A phenylalanine sits on a β-strand of the target, a DUF6916 domain-containing protein from Pseudomonadota. It shares the binding site with several valines, a few glutamates and a loop bearing a methionine.

The target sequence: MSLPDKELFEAHIDDVFEIDFDGQNKSQCHIKEINTSTAPMVKQNSKQFSVVFLTAGPQVYEQGVYAVSHAKLGVFELFLVPVFGDEKEVHYEAVFT

The starting design, a helical minibinder of 82 residues: GIVRKYIEDPILSRAYRYLGGIGVQIAPGENKEEKREYLREVRKELSDELYREVSRDILETLRRSGKEELAEKVEKIFEELR

Computed backbone of the complex, before any changes:
């Protein structure tokens, strides 16, 4: 039930994750970055962090709640928002409290 | 490259990330006041028009993907922020 905390994502920062965007095809992804100082409109340095996942392009999936899985961490649902995309790669960001 | 409303406008992108991400995380269970305060801060940075558009789009996304119960809970939170 609990989502991973920042330290758990950091321990697995070089690992492969998968995102299930459409219930049929899982996309392999990697952690591009983990951010601890987020937007100026929210409190800085609280428990809030974000994780940016990198997937292959060019397909950009719109925002949504998607199952993200990891071989050791299991499956968790995250609200992902596309924040970058070109022909080679797409980045999705999830914000954690 | 892909031109999408989420990518080209950093204010809009941040609105989706925080309203959607935090809203979805806290909607299923008991909300702590600290987390609601973060959403209020995000709300303050948006015009009424933009807030209404982003909140509607998030709810439509949830409903379109079959998450009607989650959408109802998130909608209550968004109504409180109006």
């Amino acid at each position: 039930m609990s989502l991973p905390d920042k330290e758990l994502f950091e321990a697995h920062i070089d690992d492969v994750f998968e995102i299930d965007f459409d219930g049929q095809n899982k996309s392999q992804c990697h952690i591009k970055e983990i951010n601890t100082s987020t937007a100026p409109m929210v409190k800085q340095n609280s428990k809030q962090f974000s994780v940016v996942f990198l997937t292959a392009g060019p397909q950009v999936y719109e925002q949504g709640v998607y199952a993200v899985s990891h071989a050791k961490l299991g499956v968790f649902e995250l609200f992902l928002v596309p924040v970058f995309g070109d022909e080679k790669e797409v980045h999705y960001e999830a914000v954690f409290t | 490259g892909i031109v999408r409303k989420y990518i080209e406008d950093p204010i809009l992108s941040r609105a989706y990330r925080y309203l959607g991400g935090i809203g979805v995380q806290i909607a299923p269970g008991e909300n702590k006041e600290e987390k609601r305060e973060y959403l209020r801060e995000v709300r303050k940075e948006l015009s009424d028009e933009l807030y209404r558009e982003v909140s509607r789009d998030i709810l439509e996304t949830l409903r379109r993907s079959g998450k009607e119960e989650l959408a109802e809970k998130v909608e209550k939170i968004f109504e409180e922020l109006r």

All structures and binding changes here are computed predictions rather than measurements. Each variant mutates the binder and is compared with the parent sequence, the best design up to that point.

What does a larger ring, Tyr6→Trp, do in the binder's opening loop? The variant ranks about the same and is not kept. Tyrosine rests against target Gln63, Val81 and Pro82, while tryptophan covers Pro82 through Gly85. Binder Ile7 meanwhile loses target Val83 and Phe84, so gains and losses may cancel.

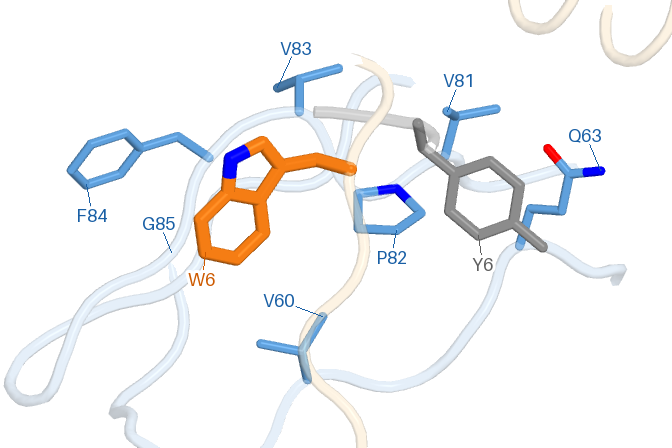
Tyr6→Trp near target Gln63 and Val81 through Gly85, with the old side chain gray, the new one orange and target residues blue. Throughout, dashed lines are the polar contacts of just the one model drawn; the text counts only contacts that most of the models share.

How does Gly20→Glu fare in the first helix? It is expected to hurt. Glycine only grazes the site's phenylalanine, target Phe79, whereas glutamate presses against it and the binder shifts. A charged group probably sits poorly against that nonpolar ring, and space may be short.

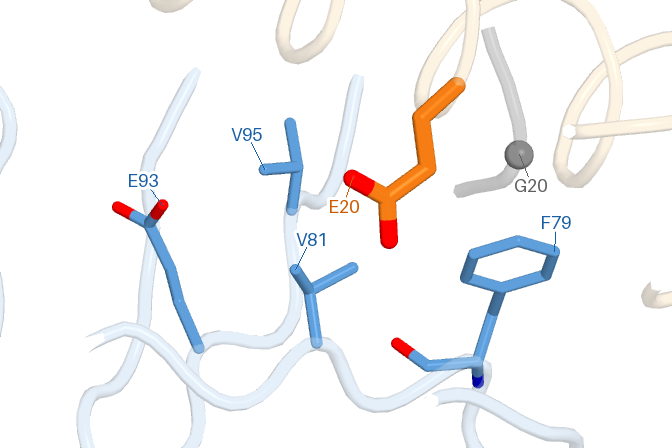
Gly20→Glu with target Phe79, Val81, Glu93 and Val95.

What about Tyr16→Thr together with Arg17→Tyr? The pair ranks worse. Position 16 trades target Gln63 and Val81 for Phe79. At position 17, a salt bridge to target Glu93 becomes a hydrogen bond. Losing the charge pair is a plausible cost, though either mutation could be responsible.

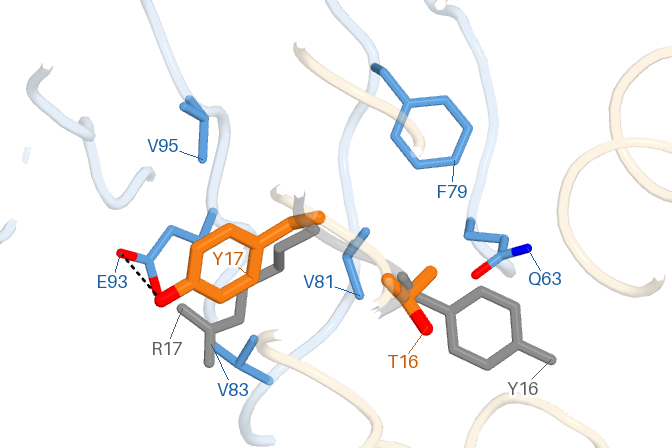
Tyr16→Thr and Arg17→Tyr with target Gln63, Phe79, Val81 and Glu93.

What happens with Leu62→Lys in the third helix? It is predicted to impair binding severely. The leucine hardly reaches target Val65, yet with lysine the binder cannot be placed with confidence. The leucine may support the binder's own hydrophobic packing, where a charge would be costly.

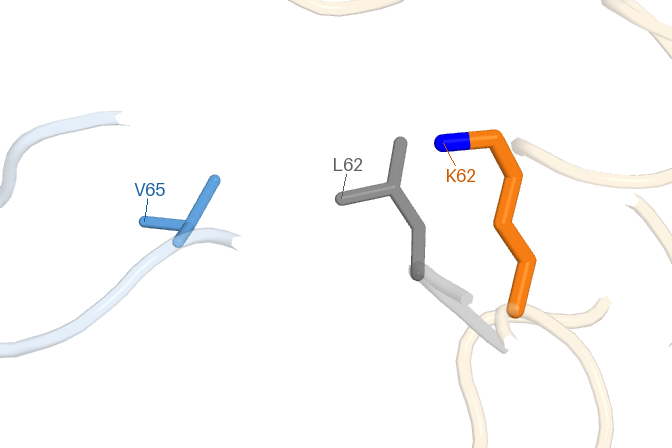
Leu62→Lys with target Val65.

How do Gly1→Ser and Pro28→Arg fare together? The variant is expected to be a stronger binder and becomes the parent sequence. Proline had no stable target contact, but arginine forms a salt bridge with target Glu77, and removing proline may also suit the helix. Position 1 has no lasting contact either way, so Arg28 is the likelier contributor, although it is not tested alone.

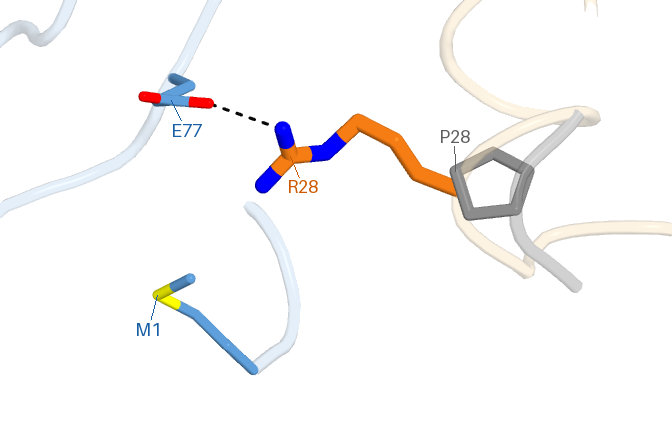
Pro28→Arg with target Met1 and Glu77.

What comes of Val3→Ala with Ile58→Phe? This variant ranks far worse. Alanine keeps target Val60 but loses Pro82, and binder Tyr16 loses target Val81. Position 58 meets target Phe79 before and after. The bulkier ring might crowd that spot, but the two mutations' effects cannot be separated.

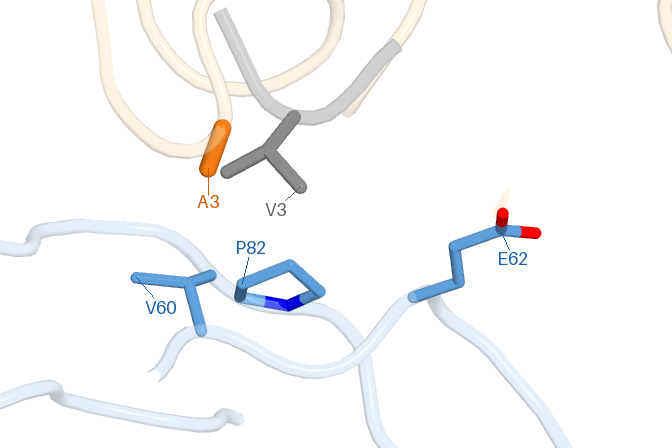
Val3→Ala with target Val60, Glu62 and Pro82.

Does Tyr6→Trp behave differently in the new parent sequence? Predicted binding is again about unchanged. Tryptophan lies along target Pro82 through Gly85 but gives up tyrosine's hydrogen bond to target Gln63, apparently an even trade. Tyrosine stays.

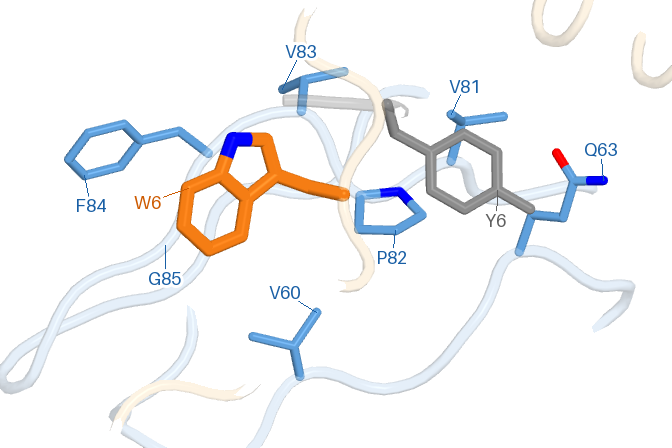
Tyr6→Trp with target Gln63, Pro82, Val83 and Phe84.

What does removing a hydroxyl with Tyr38→Phe do in the second helix? It is predicted to improve binding and is carried forward. The ring stays against target Gln48 and Thr97 and exchanges Met41 for Val42. Elsewhere, binder Tyr18, Ile22 and Glu30 pick up target Met41, Phe96 and Leu3, respectively. With no polar hydroxyl to accommodate, the ring may settle more easily beside this hydrophobic target loop.

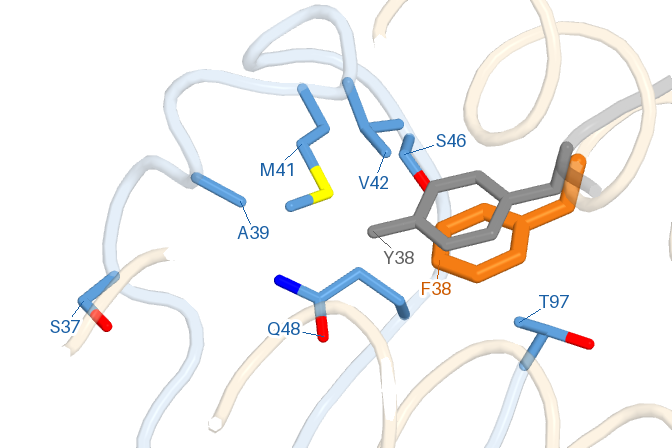
Tyr38→Phe with target Met41, Val42, Gln48 and Thr97.

How does the nonpolar substitution Gly20→Met do? It ranks worse. Methionine makes the contact with target Phe79 that glycine nearly lacks, but binder Tyr6 loses target Pro82, Phe84 and Gly85. Since glutamate also ranks worse here, size seems a better explanation than charge.

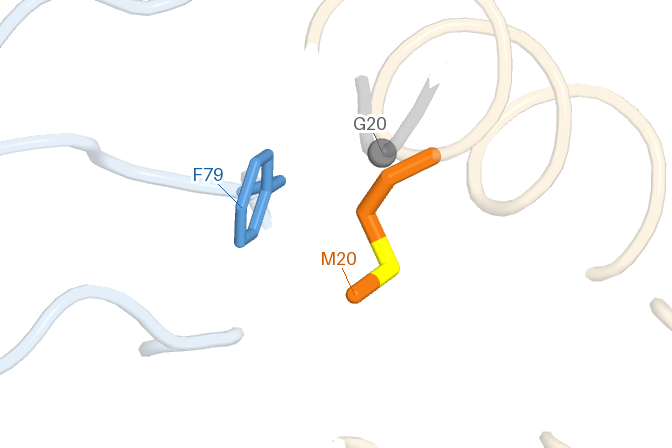
Gly20→Met with target Phe79.

And the smaller Gly20→Ser, paired with Tyr6→Ile? The variant is expected to be a much weaker binder. Serine also leans on target Phe79, while isoleucine keeps none of tyrosine's contacts along target Pro82 through Gly85. Binder Ile7 loses its backbone hydrogen bond to target Pro82 as well. Both crowding and the missing ring could contribute.

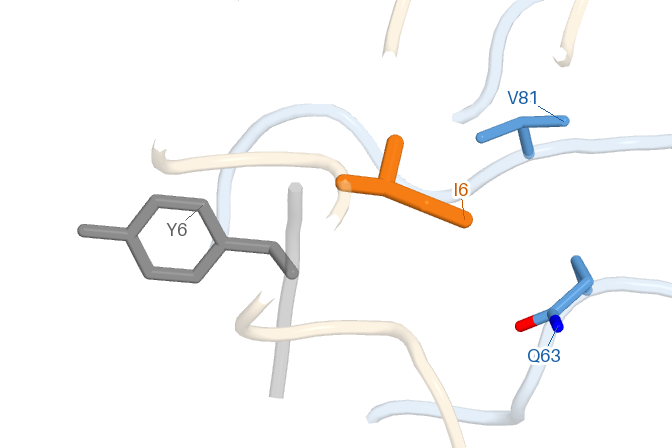
Tyr6→Ile with target Gln63 and Val81, the old binder overlaid on the new pose.

What follows from Tyr16→Pro with Glu34→His? The ranking hardly moves, and the parent sequence stays. Proline largely gives up target Gln63 and Val81, while histidine reaches target Thr97 from a previously unengaged position. Proline usually disrupts helices, so this tolerance is surprising, and the new contact may offset a loss.

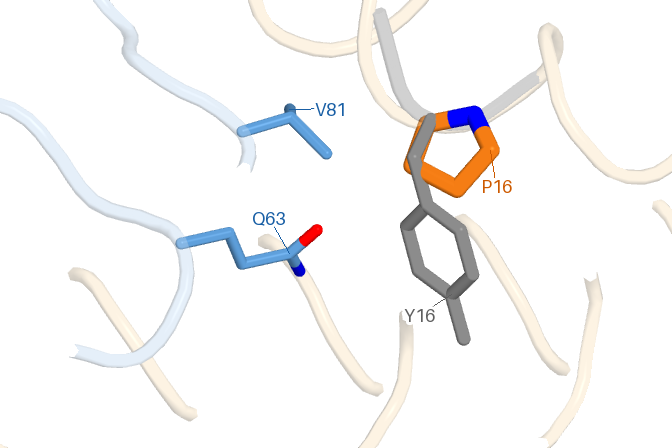
Tyr16→Pro with target Gln63 and Val81.

What does shortening a side chain with Gln25→Asn do? It is expected to hurt badly. Glutamine touches target Leu3 and hydrogen-bonds to the backbone of target Val95. Asparagine has the same amide on a chain one carbon shorter and scarcely meets either, which suggests that reach is essential here.

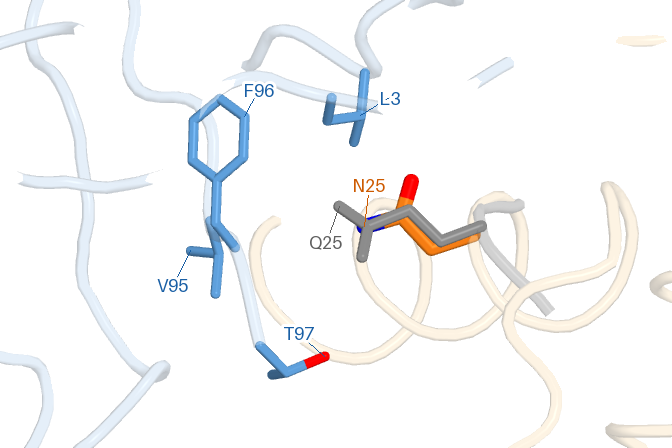
Gln25→Asn with target Leu3, Val95, Phe96 and Thr97.

How does the loop mutation Leu46→Lys fare? It ranks level with the parent sequence and is not adopted. Leucine's contact with target Met41 disappears, so it seems dispensable, perhaps because other binder residues also cover that methionine.

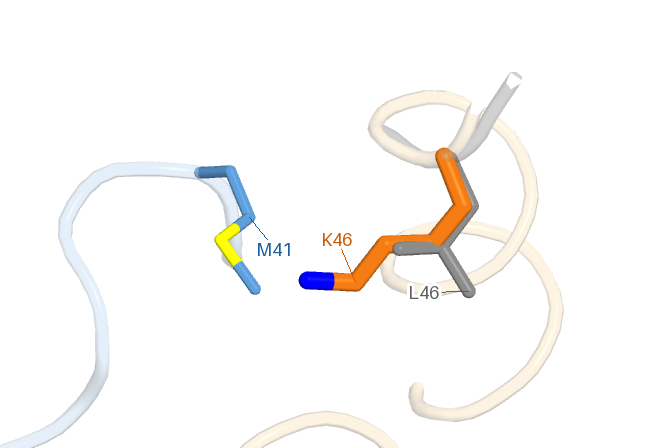
Leu46→Lys with target Met41.

What if two charges are removed, through Arg14→Val and Glu45→Val? Little change in binding is predicted, and neither is kept. Position 14 retains target Ala39 and Met41 but loses Pro40, while position 45 moves from target Met41 to Val42. Neither original residue had a salt bridge to the target, so valine may supply comparable nonpolar contact.

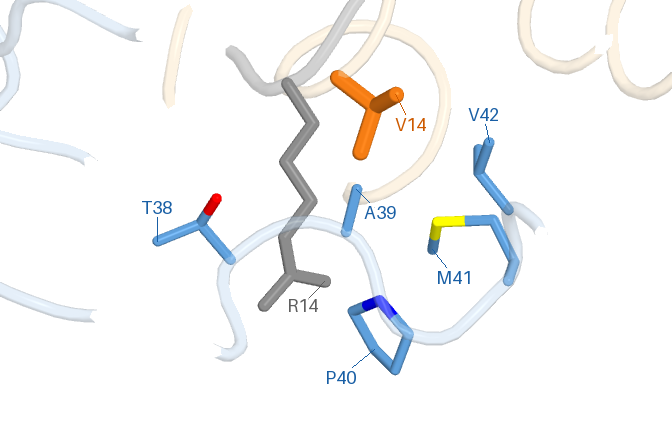
Arg14→Val with target Ala39, Pro40 and Met41.

Does trimming a carbon with Ile7→Val matter? The variant ranks about the same, so isoleucine remains. Isoleucine touches target Val81 and makes a backbone hydrogen bond to Pro82, whereas valine touches target Val83. Binder Ile2 and Val3 gain contacts, suggesting that this loop has several comparable arrangements.

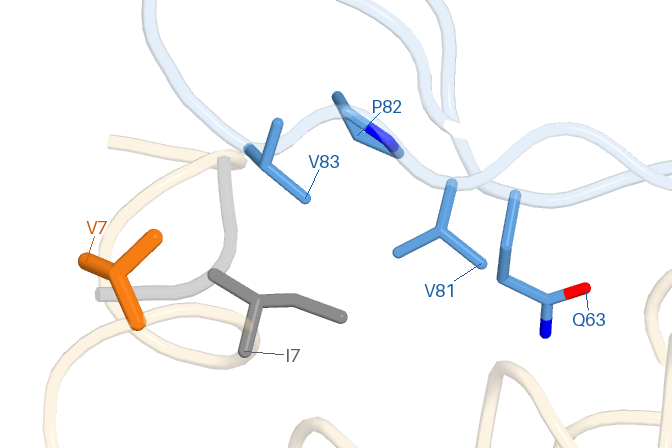
Ile7→Val with target Val81, Pro82 and Val83.

What about Arg17→Lys with Leu59→Val? The pair is expected to make little difference and is set aside. Lysine preserves arginine's salt bridge to target Glu93 and its contacts with target Val81 and Val95, consistent with either long, positive side chain serving. Position 59 has no stable target contact in either form.

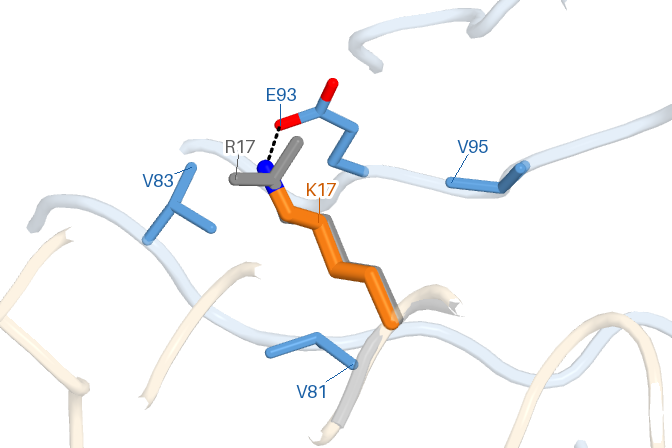
Arg17→Lys with target Val81, Glu93 and Val95.

How do Glu30→Ile and Lys67→Glu fare? They rank about even with the parent sequence, which is retained. Position 30 touches target Leu3 either way. Lysine rested on target Val65, while the new glutamate sits near the like-charged target Glu77. Any repulsion appears mild or is offset by the isoleucine.

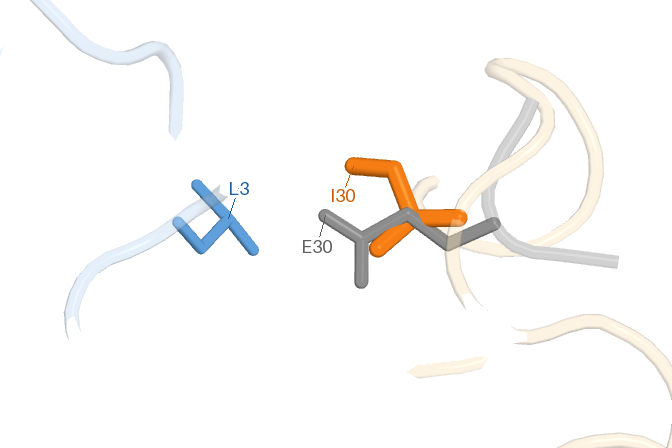
Glu30→Ile with target Leu3.

The best design overall carries Gly1→Ser, Pro28→Arg and Tyr38→Phe. It ranks far better than the starting design, and its interface is predicted with confidence.

Its sequence: SIVRKYIEDPILSRAYRYLGGIGVQIARGENKEEKREFLREVRKELSDELYREVSRDILETLRRSGKEELAEKVEKIFEELR

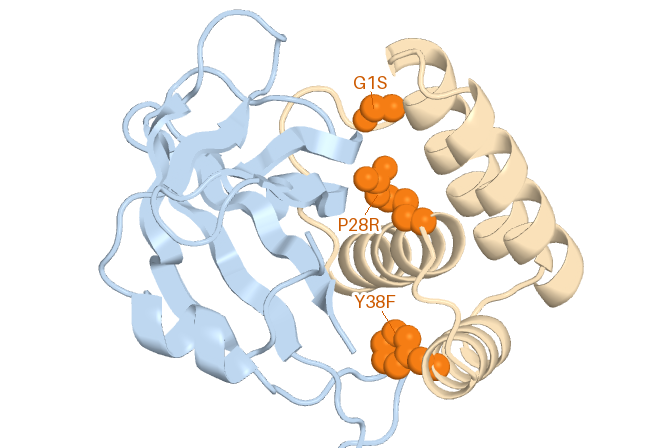
The final complex, with the target pale blue, the binder pale orange and side chains that differ from the start as orange spheres.

Against this target, the predictions favor a first helix with well-placed polar side chains: Gln25, long enough to reach the backbone of target Val95; arginine or lysine at position 17 for target Glu93; and probably Arg28 for target Glu77. They prefer phenylalanine to tyrosine at binder position 38, beside target Val42, and accept tyrosine or tryptophan at position 6, along target Pro82 through Gly85. Binder positions 7, 14, 45 and 46 appear more forgiving.

The predictions also favor keeping binder Gly20 opposite target Phe79, where every variant with an added side chain ranks worse despite the extra contact. Other binder changes to avoid are shortening Gln25, replacing Leu62 with lysine, and combining Ala3 with Phe58.